Reading a nanobody interface on a GYD family protein, one replacement at a time

Target, a GYD family protein from a Rhodospirillaceae bacterium: MATFIMLMNLTDEGIKGIKDAAARRAEAEKILGQLGGEIKASYMTMGSFDRVIVVDFPDGNGMAKFAIALGSRGFARSTTLRAFDTDEAAAIIAGAP

Starting nanobody, numbered straight along the chain: QVQLQESGGGVVGPGGSLRLACAFSGRLSSNYIVAWFRQTPGEERDFVAAILWFDGRTSYGDFVEGRFTITRDNAKNTVNLQMNFLKPEDTADYYCAAILPFGFKGDYDYWGQGTQVTVSS

Here is the predicted structure of the unmutated complex.
């Protein structure tokens, strides 16, 4: 499993369509499950982003597909970071040329 | 838990004004968007206006055309909708709601019971 951080903002379209938020969540959870993803944490944030989600996927392709699926609906914009926990980061550092 | 109660509905002539209030009986977390919707019989609820609780961003339905203003009062624990230049087309039941835009399983949206606005000629 690879860890990613999604940094999300609502669009004006997402705000105007807020009555459908529960349906949007259910669809997103279905897509997440189909791609083998798991939400590890979610936070509302102040500043440049409205929501930060920590999510695991089997690989980066699933994460990319998830981001495309959410972005195509127009309700939110996201920026995605590949994240490494302490043990993963240590192994990567040790293996760097 | 949060409970929502609308007030301020009534009957007004065309071009008149009304001020709706949505009072919360509990604490609303900063994650919520507070929104007004309206509904006529046989139709789905239409988006009227929203305010993001924590930063005050607002959005309005296209039909509002600058006539309505949504505001929050943290001290009174209310969200208000000032409606000006009312038209007969604005006649509807008006509902306030508190909705999580990025909610998860087990999160709740809260809806009020509604208040009737009638704009009669």
């Amino acid at each position: 499993m690879a860890t990613f951080i999604m940094l999300m903002n609502l669009t004006d379209e997402g705000i105007k369509g807020i009555k459908d938020a529960a349906a949007r969540r259910a669809e997103a959870e279905k897509i997440l499950g189909q791609l083998g993803g798991e939400i590890k944490a979610s936070y509302m944030t102040m500043g440049s982003f409205d929501r930060v989600i920590v999510v695991d996927f089997p690989d980066g392709n699933g994460m990319a597909k998830f981001a495309i699926a959410l972005g195509s609906r127009g309700f939110a914009r996201s920026t995605t970071l590949r994240a490494f926990d302490t043990d993963e980061a240590a192994a990567i550092i040790a293996g760097a040329p | 838990q949060v409970q929502l109660q609308e007030s301020g509905g009534g009957v007004v002539g065309p071009g008149g004004s009304l001020r709706l209030a949505c009072a919360f009986s509990g604490r609303l977390s900063s994650n919520y968007i507070v929104a007004w919707f309206r509904q006529t019989p046989g139709e789905e609820r239409d988006f009227v206006a929203a305010i993001l609780w924590f930063d005050g961003r607002t959005s309005y339905g296209d039909f509002v055309e600058g006539r309505f203003t949504i505001t929050r009062d943290n001290a009174k624990n209310t969200v208000n909708l000032q409606m000006n230049f009312l038209k007969p087309e604005d006649t509807a039941d008006y509902y306030c709601a508190a909705i999580l835009p990025f909610g998860f399983k087990g999160d709740y949206d809260y809806w009020g019971q509604g208040t009737q606005v009638t704009v009669s000629s």

Both the structures and the effects described here are computed, scored from predicted models of the binding interface, and none has been measured.

What happens when L52S/S59R changes two neighbours in CDR2 of the starting design, the first baseline? L52 packs against the target's I15, while S59 also touches I15 and hydrogen-bonds to the target's D12.

Prediction: the candidate ranks worse, and the baseline stays as it is. S52 keeps no steady contact with the target, and R59 retains I15 but loses the bond to D12. A small polar serine probably cannot replace leucine's greasy contact, though the pair does not show which replacement costs more.

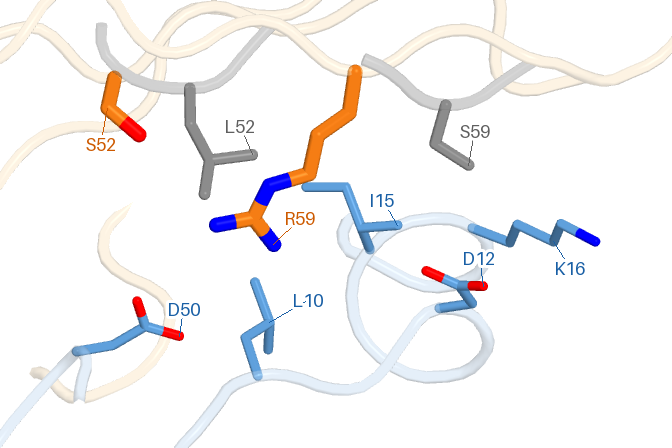
Close-up of L52S and S59R with target residues D12, I15, K16 and D50 among those drawn; the old side chains are gray, the new ones orange and the target's residues blue. Each close-up shows one of several predicted models, with close polar atoms joined by dashes; the text follows the consensus of the predictions, so the two can differ.

What if S59 alone becomes isoleucine, S59I? In the baseline this CDR2 serine pairs a hydrogen bond to D12 with packing on I15.

Prediction: the replacement is tolerated, with binding expected to stay about the same, so S59 remains. I59 gives up the hydrogen bond but packs across D12, I15 and K16. Wider contact from a larger side chain may roughly pay for the lost polar one.

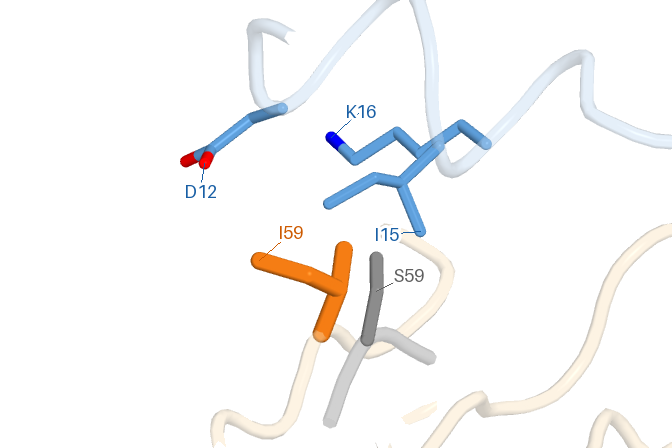
Close-up of S59I beside target residues D12, I15 and K16.

Does S30N matter in CDR1? S30 packs on M44, a methionine in a target loop.

Prediction: hardly at all; the candidate ranks level with the baseline, which is kept. N30 makes only marginal contact with M44. The serine's contact was probably worth little to begin with, since weakening it changes so little.

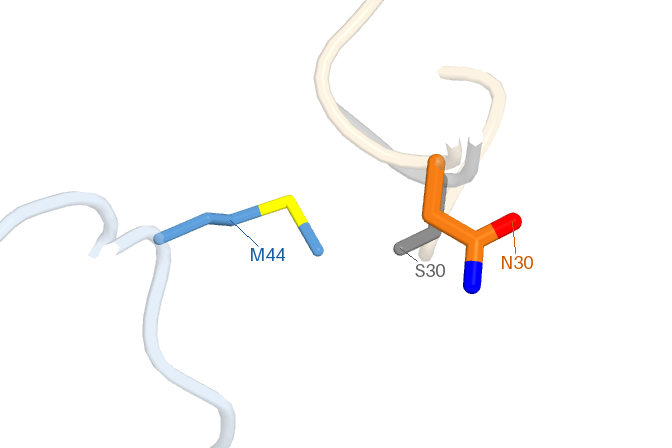
Close-up of S30N beside target residue M44.

How does the CDR2 pair A50P/R57E fare? A50 sits close to I15 with only slight contact, whereas R57 forms a salt bridge with the target's D50.

Prediction: the pair is expected to be severely damaging, and the baseline is unchanged. The model does not settle on a reliable placement for this candidate, so its new contacts cannot be read. Reversing the charge at position 57 would set glutamate against an acidic aspartate, a likely source of repulsion, but proline may contribute too and the two effects are not separated.

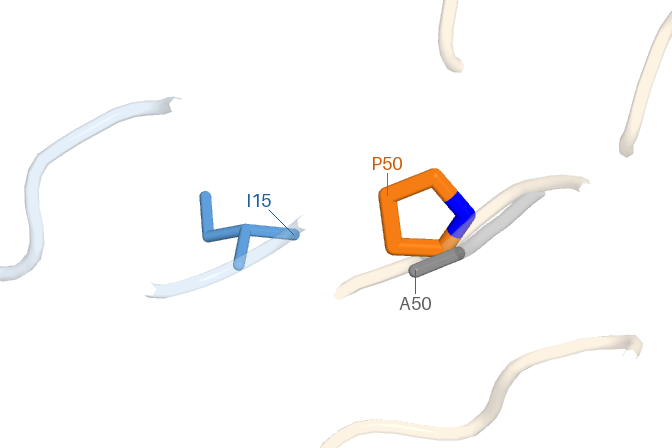
Close-up of A50P, with the variant laid onto the earlier design's pose, beside target residue I15.

What does a larger aromatic ring do at position 54, in F54W? The CDR2 phenylalanine packs on M44 and M46 in the target's loop.

Prediction: the candidate ranks better and becomes the new baseline, carrying W54 forward. W54 packs on L10, M44 and D50 and also hydrogen-bonds to D50, although it no longer packs on M46. Tryptophan is both larger than phenylalanine and able to hydrogen-bond, which likely explains the gain.

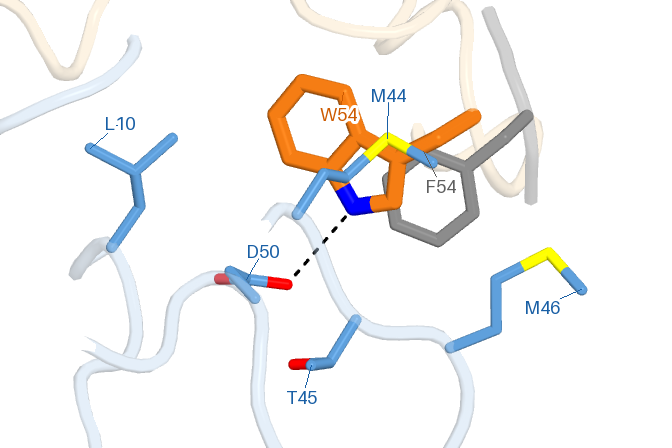
Close-up of F54W with target residues L10, M44, T45, M46 and D50.

Can a charge help in CDR1, with N31D? N31 is polar but neutral, and it packs on M44.

Prediction: the replacement is predicted to strengthen binding, so D31 joins W54 in the baseline. D31 still packs on M44 and adds a salt bridge with the target's R51. Pairing a negative side chain with a positive one is the likely benefit, and it comes even though the backbone of the binder's F102 loses a hydrogen bond to R51.

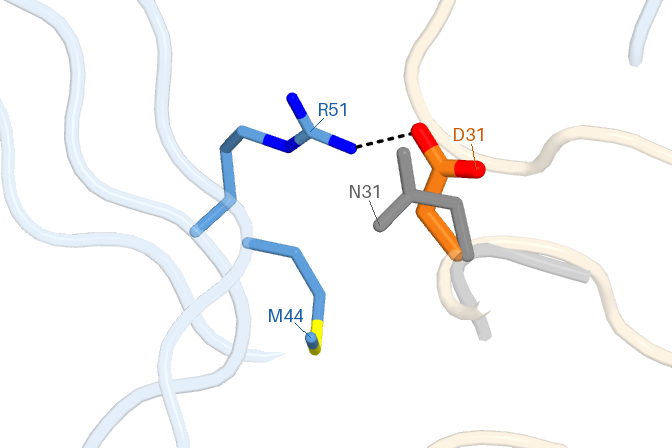
Close-up of N31D beside target residues M44 and R51.

Is the full ring at position 102 needed, or will F102V do? This CDR3 phenylalanine packs on four target residues: M8, L10, R51 and A76.

Prediction: the candidate is expected to reduce affinity, and F102 is retained. V102 still meets M8 and R51 but no longer packs on L10 or A76. Valine is probably too small to cover the same patch.

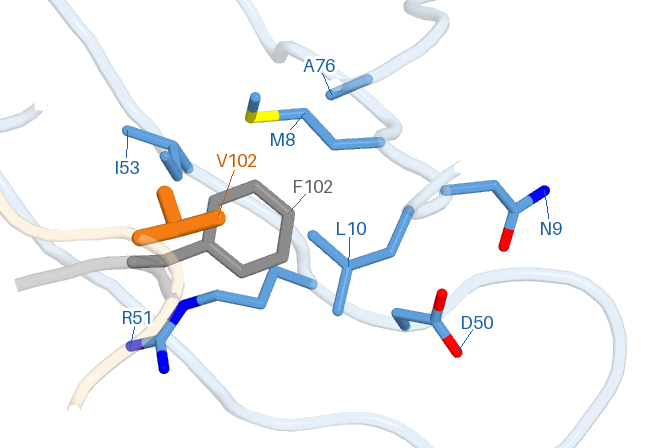
Close-up of F102V with target residues M8, L10, R51 and A76 among those drawn.

What about a polar side chain at the same place, F102N? The phenylalanine it replaces covers M8, L10, R51 and A76.

Prediction: binding is predicted to weaken, leaving the baseline where it was. Of the four contacts, N102 keeps only the one with R51. Asparagine is both smaller and more polar than phenylalanine, so it likely suits the greasy residues M8, L10 and A76 poorly.

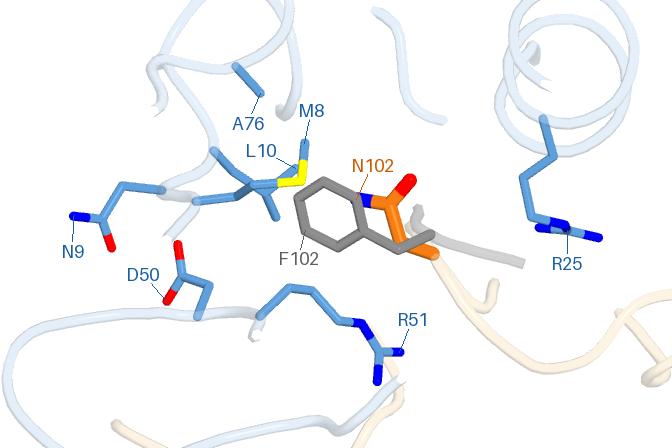
Close-up of F102N with target residues M8, L10, R51 and A76 among those drawn.

Two positions along CDR3, is F104T as costly? F104 packs on the target's I39 and S42.

Prediction: no; the replacement is predicted to be tolerated, ranking about equal to the baseline, which keeps F104. T104 loses both packing contacts, but its backbone hydrogen-bonds to R25. That bond may offset the lost packing, and it does not rely on an aromatic side chain.

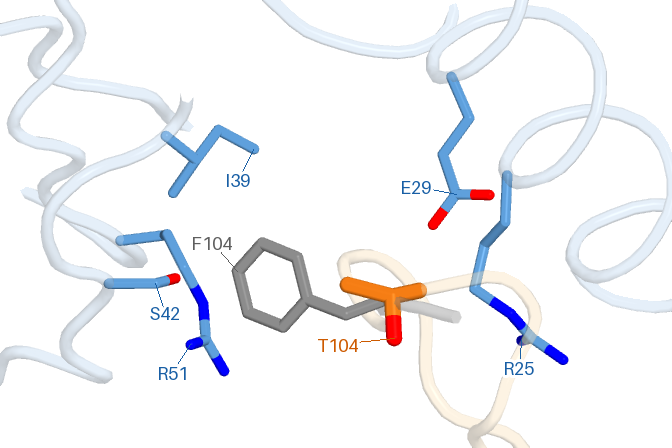
Close-up of F104T with target residues R25, E29, I39, S42 and R51.

How does A50I/D55E, another CDR2 pair, behave? A50 only grazes I15, and D55 lies near D50, which carries the same negative charge.

Prediction: the candidate ranks worse and is not adopted. I50 gains packing on I15 and I18, and E55 makes only faint contact with M46 and G47. Elsewhere, W54 loses its hydrogen bond to D50 and its packing on L10, while D31 stops packing on M44. The bulkier side chains may disturb these established neighbours, but the contacts do not say which replacement is responsible.

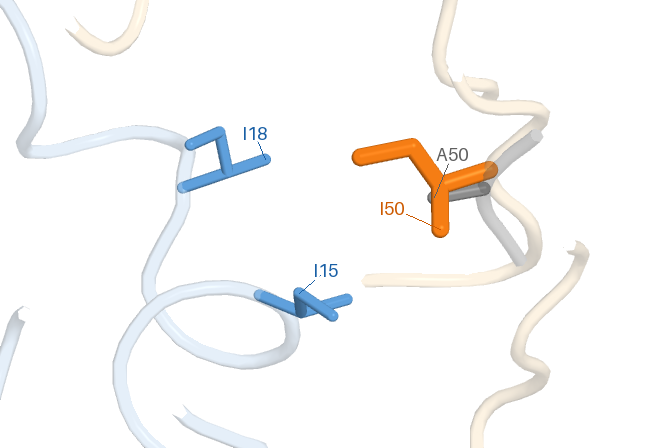
Close-up of A50I beside target residues I15 and I18.

What comes of joining a CDR2 change to a CDR3 change in S59T/K105S? S59 hydrogen-bonds to D12 and packs on I15, while K105 lies near the target's E29 with little contact.

Prediction: the pair is predicted to be advantageous, and T59 and S105 both enter the baseline. T59 packs on I15 and K16 without the bond to D12. S105 packs on A26 and hydrogen-bonds to E29 through both its side chain and its backbone. The backbones of F104 and D107 also gain hydrogen bonds to R25. The small, polar serine seems to fit closely against this helix, but the gain belongs to the pair, not to either replacement alone.

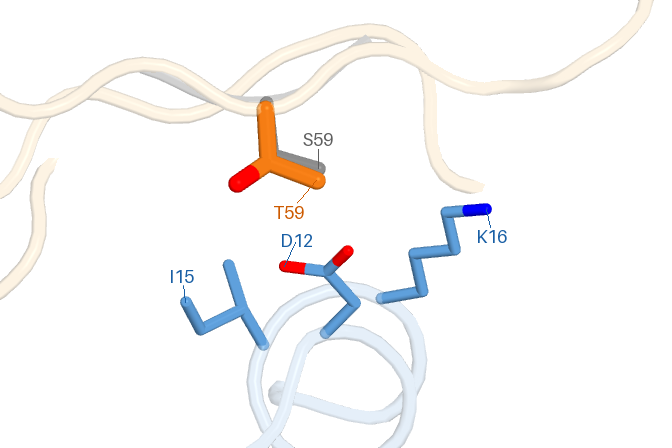
Close-up of S59T beside target residues D12, I15 and K16.

With threonine now at position 59, does T59I change anything? T59 packs on I15 and K16.

Prediction: binding is expected to hold steady, with no real gain or loss, so T59 stays. I59 packs on the same two residues. Similar contact from side chains of broadly similar shape probably accounts for the similar result.

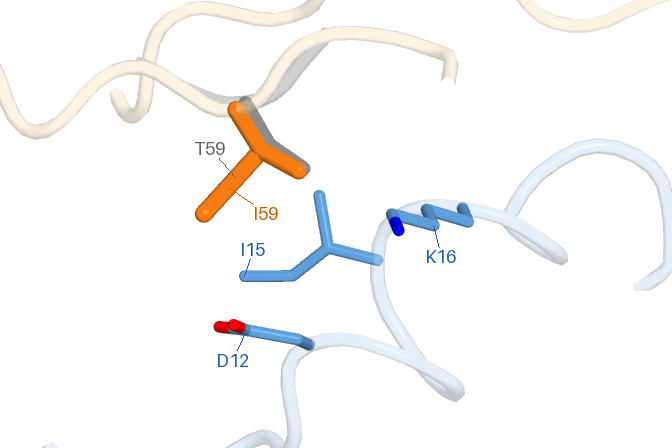
Close-up of T59I beside target residues D12, I15 and K16.

What does F104L/D109W do in CDR3? F104 packs on I39 while its backbone hydrogen-bonds to R25, and D109 forms a salt bridge with that same arginine.

Prediction: the pair is expected to reduce affinity by a large margin, and the baseline is untouched. L104 has no steady contact with the target, and W109 packs on I18 and K19 instead of pairing with R25. The salt bridge between D31 and R51 disappears as well. Losing two charge pairs is a plausible cause, though the two replacements cannot be judged separately.

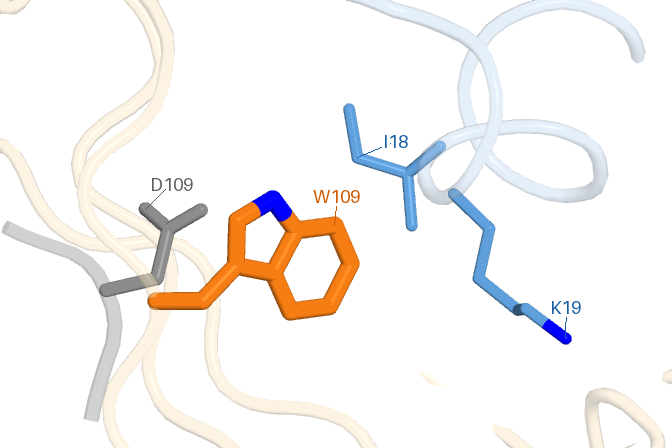
Close-up of D109W, with the old binder laid onto the new pose, beside target residues I18 and K19.

Could position 104 accept a very small side chain, F104S? F104 offers packing on I39 and a backbone hydrogen bond to R25.

Prediction: yes, it is predicted to be tolerated, ranking much like the baseline, which nevertheless keeps F104. S104 loses the packing on I39 but holds the backbone bond to R25. The side chain here probably adds little, in keeping with the threonine result.

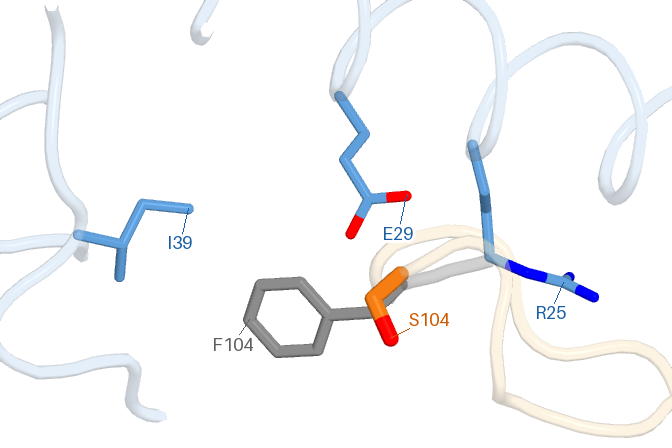
Close-up of F104S beside target residues R25, E29 and I39.

What if the acid in CDR1 gives way to an aromatic ring, D31Y? D31 packs on M44 and forms a salt bridge with R51.

Prediction: the candidate ranks worse, so D31 is retained. Y31 still packs on M44 but has no salt bridge with R51, and W54 loses its hydrogen bond to D50. Tyrosine carries no negative charge to pair with the arginine, which is the likely reason.

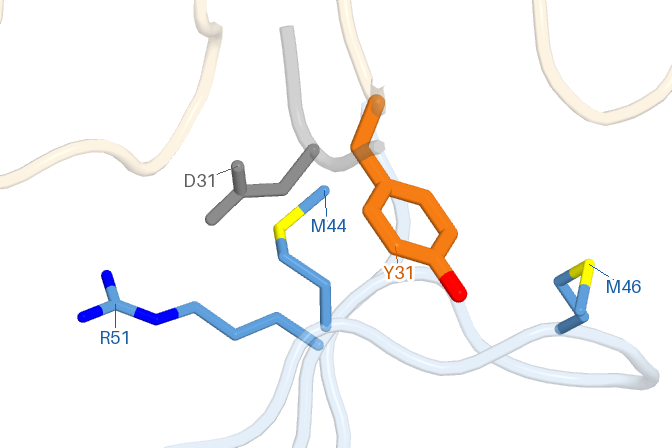
Close-up of D31Y beside target residues M44, M46 and R51.

Would a large ring serve better at position 105, as S105F? S105 packs on A26 and hydrogen-bonds to E29 through both side chain and backbone.

Prediction: the replacement is predicted to weaken binding, and S105 stays. F105 packs on I39 but loses A26 and both bonds to E29, while the backbone of F104 loses its bond to R25. Phenylalanine is too large for serine's place and cannot make its side-chain hydrogen bond, so the new greasy contact probably falls short.

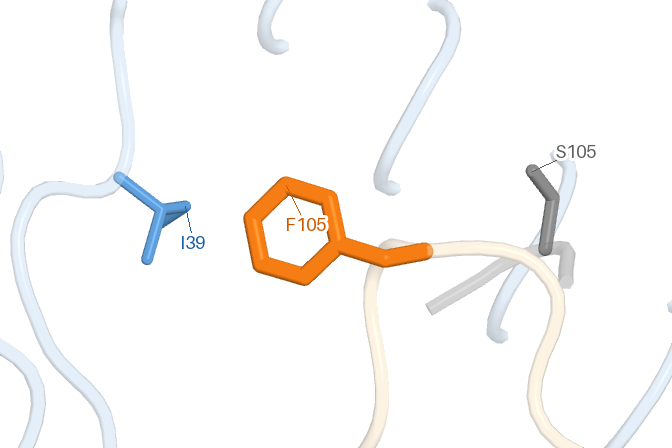
Close-up of S105F, with the old binder laid onto the new pose, beside target residue I39.

The overall best design carries F54W/N31D/S59T/K105S and is predicted to rank far better than the start: QVQLQESGGGVVGPGGSLRLACAFSGRLSSDYIVAWFRQTPGEERDFVAAILWWDGRTTYGDFVEGRFTITRDNAKNTVNLQMNFLKPEDTADYYCAAILPFGFSGDYDYWGQGTQVTVSS

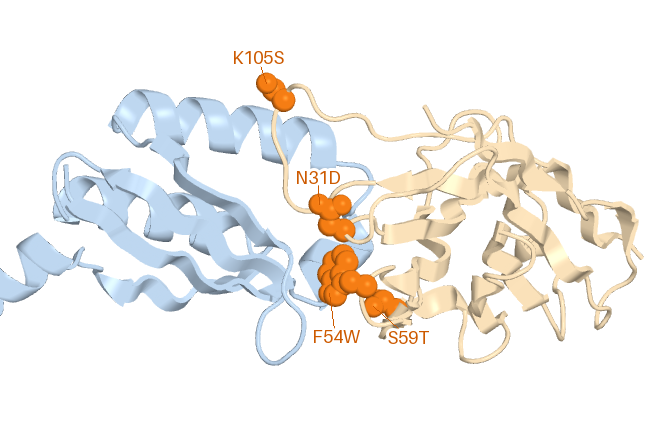
The whole final complex, with the target in pale blue, the binder in pale orange and the side chains that differ from the start shown as orange spheres.

So what does this target want from a binder? The predictions favor a large aromatic side chain at position 102, over M8, L10, R51 and A76, where both valine and asparagine do worse. At position 54 they favor tryptophan over phenylalanine, beside L10, M44 and D50. Position 31 wants a negative charge facing R51, since aspartate outranks both asparagine and tyrosine.

Position 105 suits a small polar residue near A26 and E29. Phenylalanine does worse there, while serine's advantage over lysine was seen only together with S59T. Position 59 is forgiving: serine and threonine each trade evenly with isoleucine, and arginine's poor showing came alongside L52S. Position 104 accepts serine or threonine, and position 30 accepts asparagine.

Charge should be matched around the edges. R57 faces D50, and D109 faces R25; replacing either went badly, but only within a pair. E44 with K19 and D62 with K16 are further modelled salt bridges, untested here. What to avoid is shrinking F102, removing the charge at D31 or crowding S105, and there is reason for caution about altering L52, A50, R57 or D109.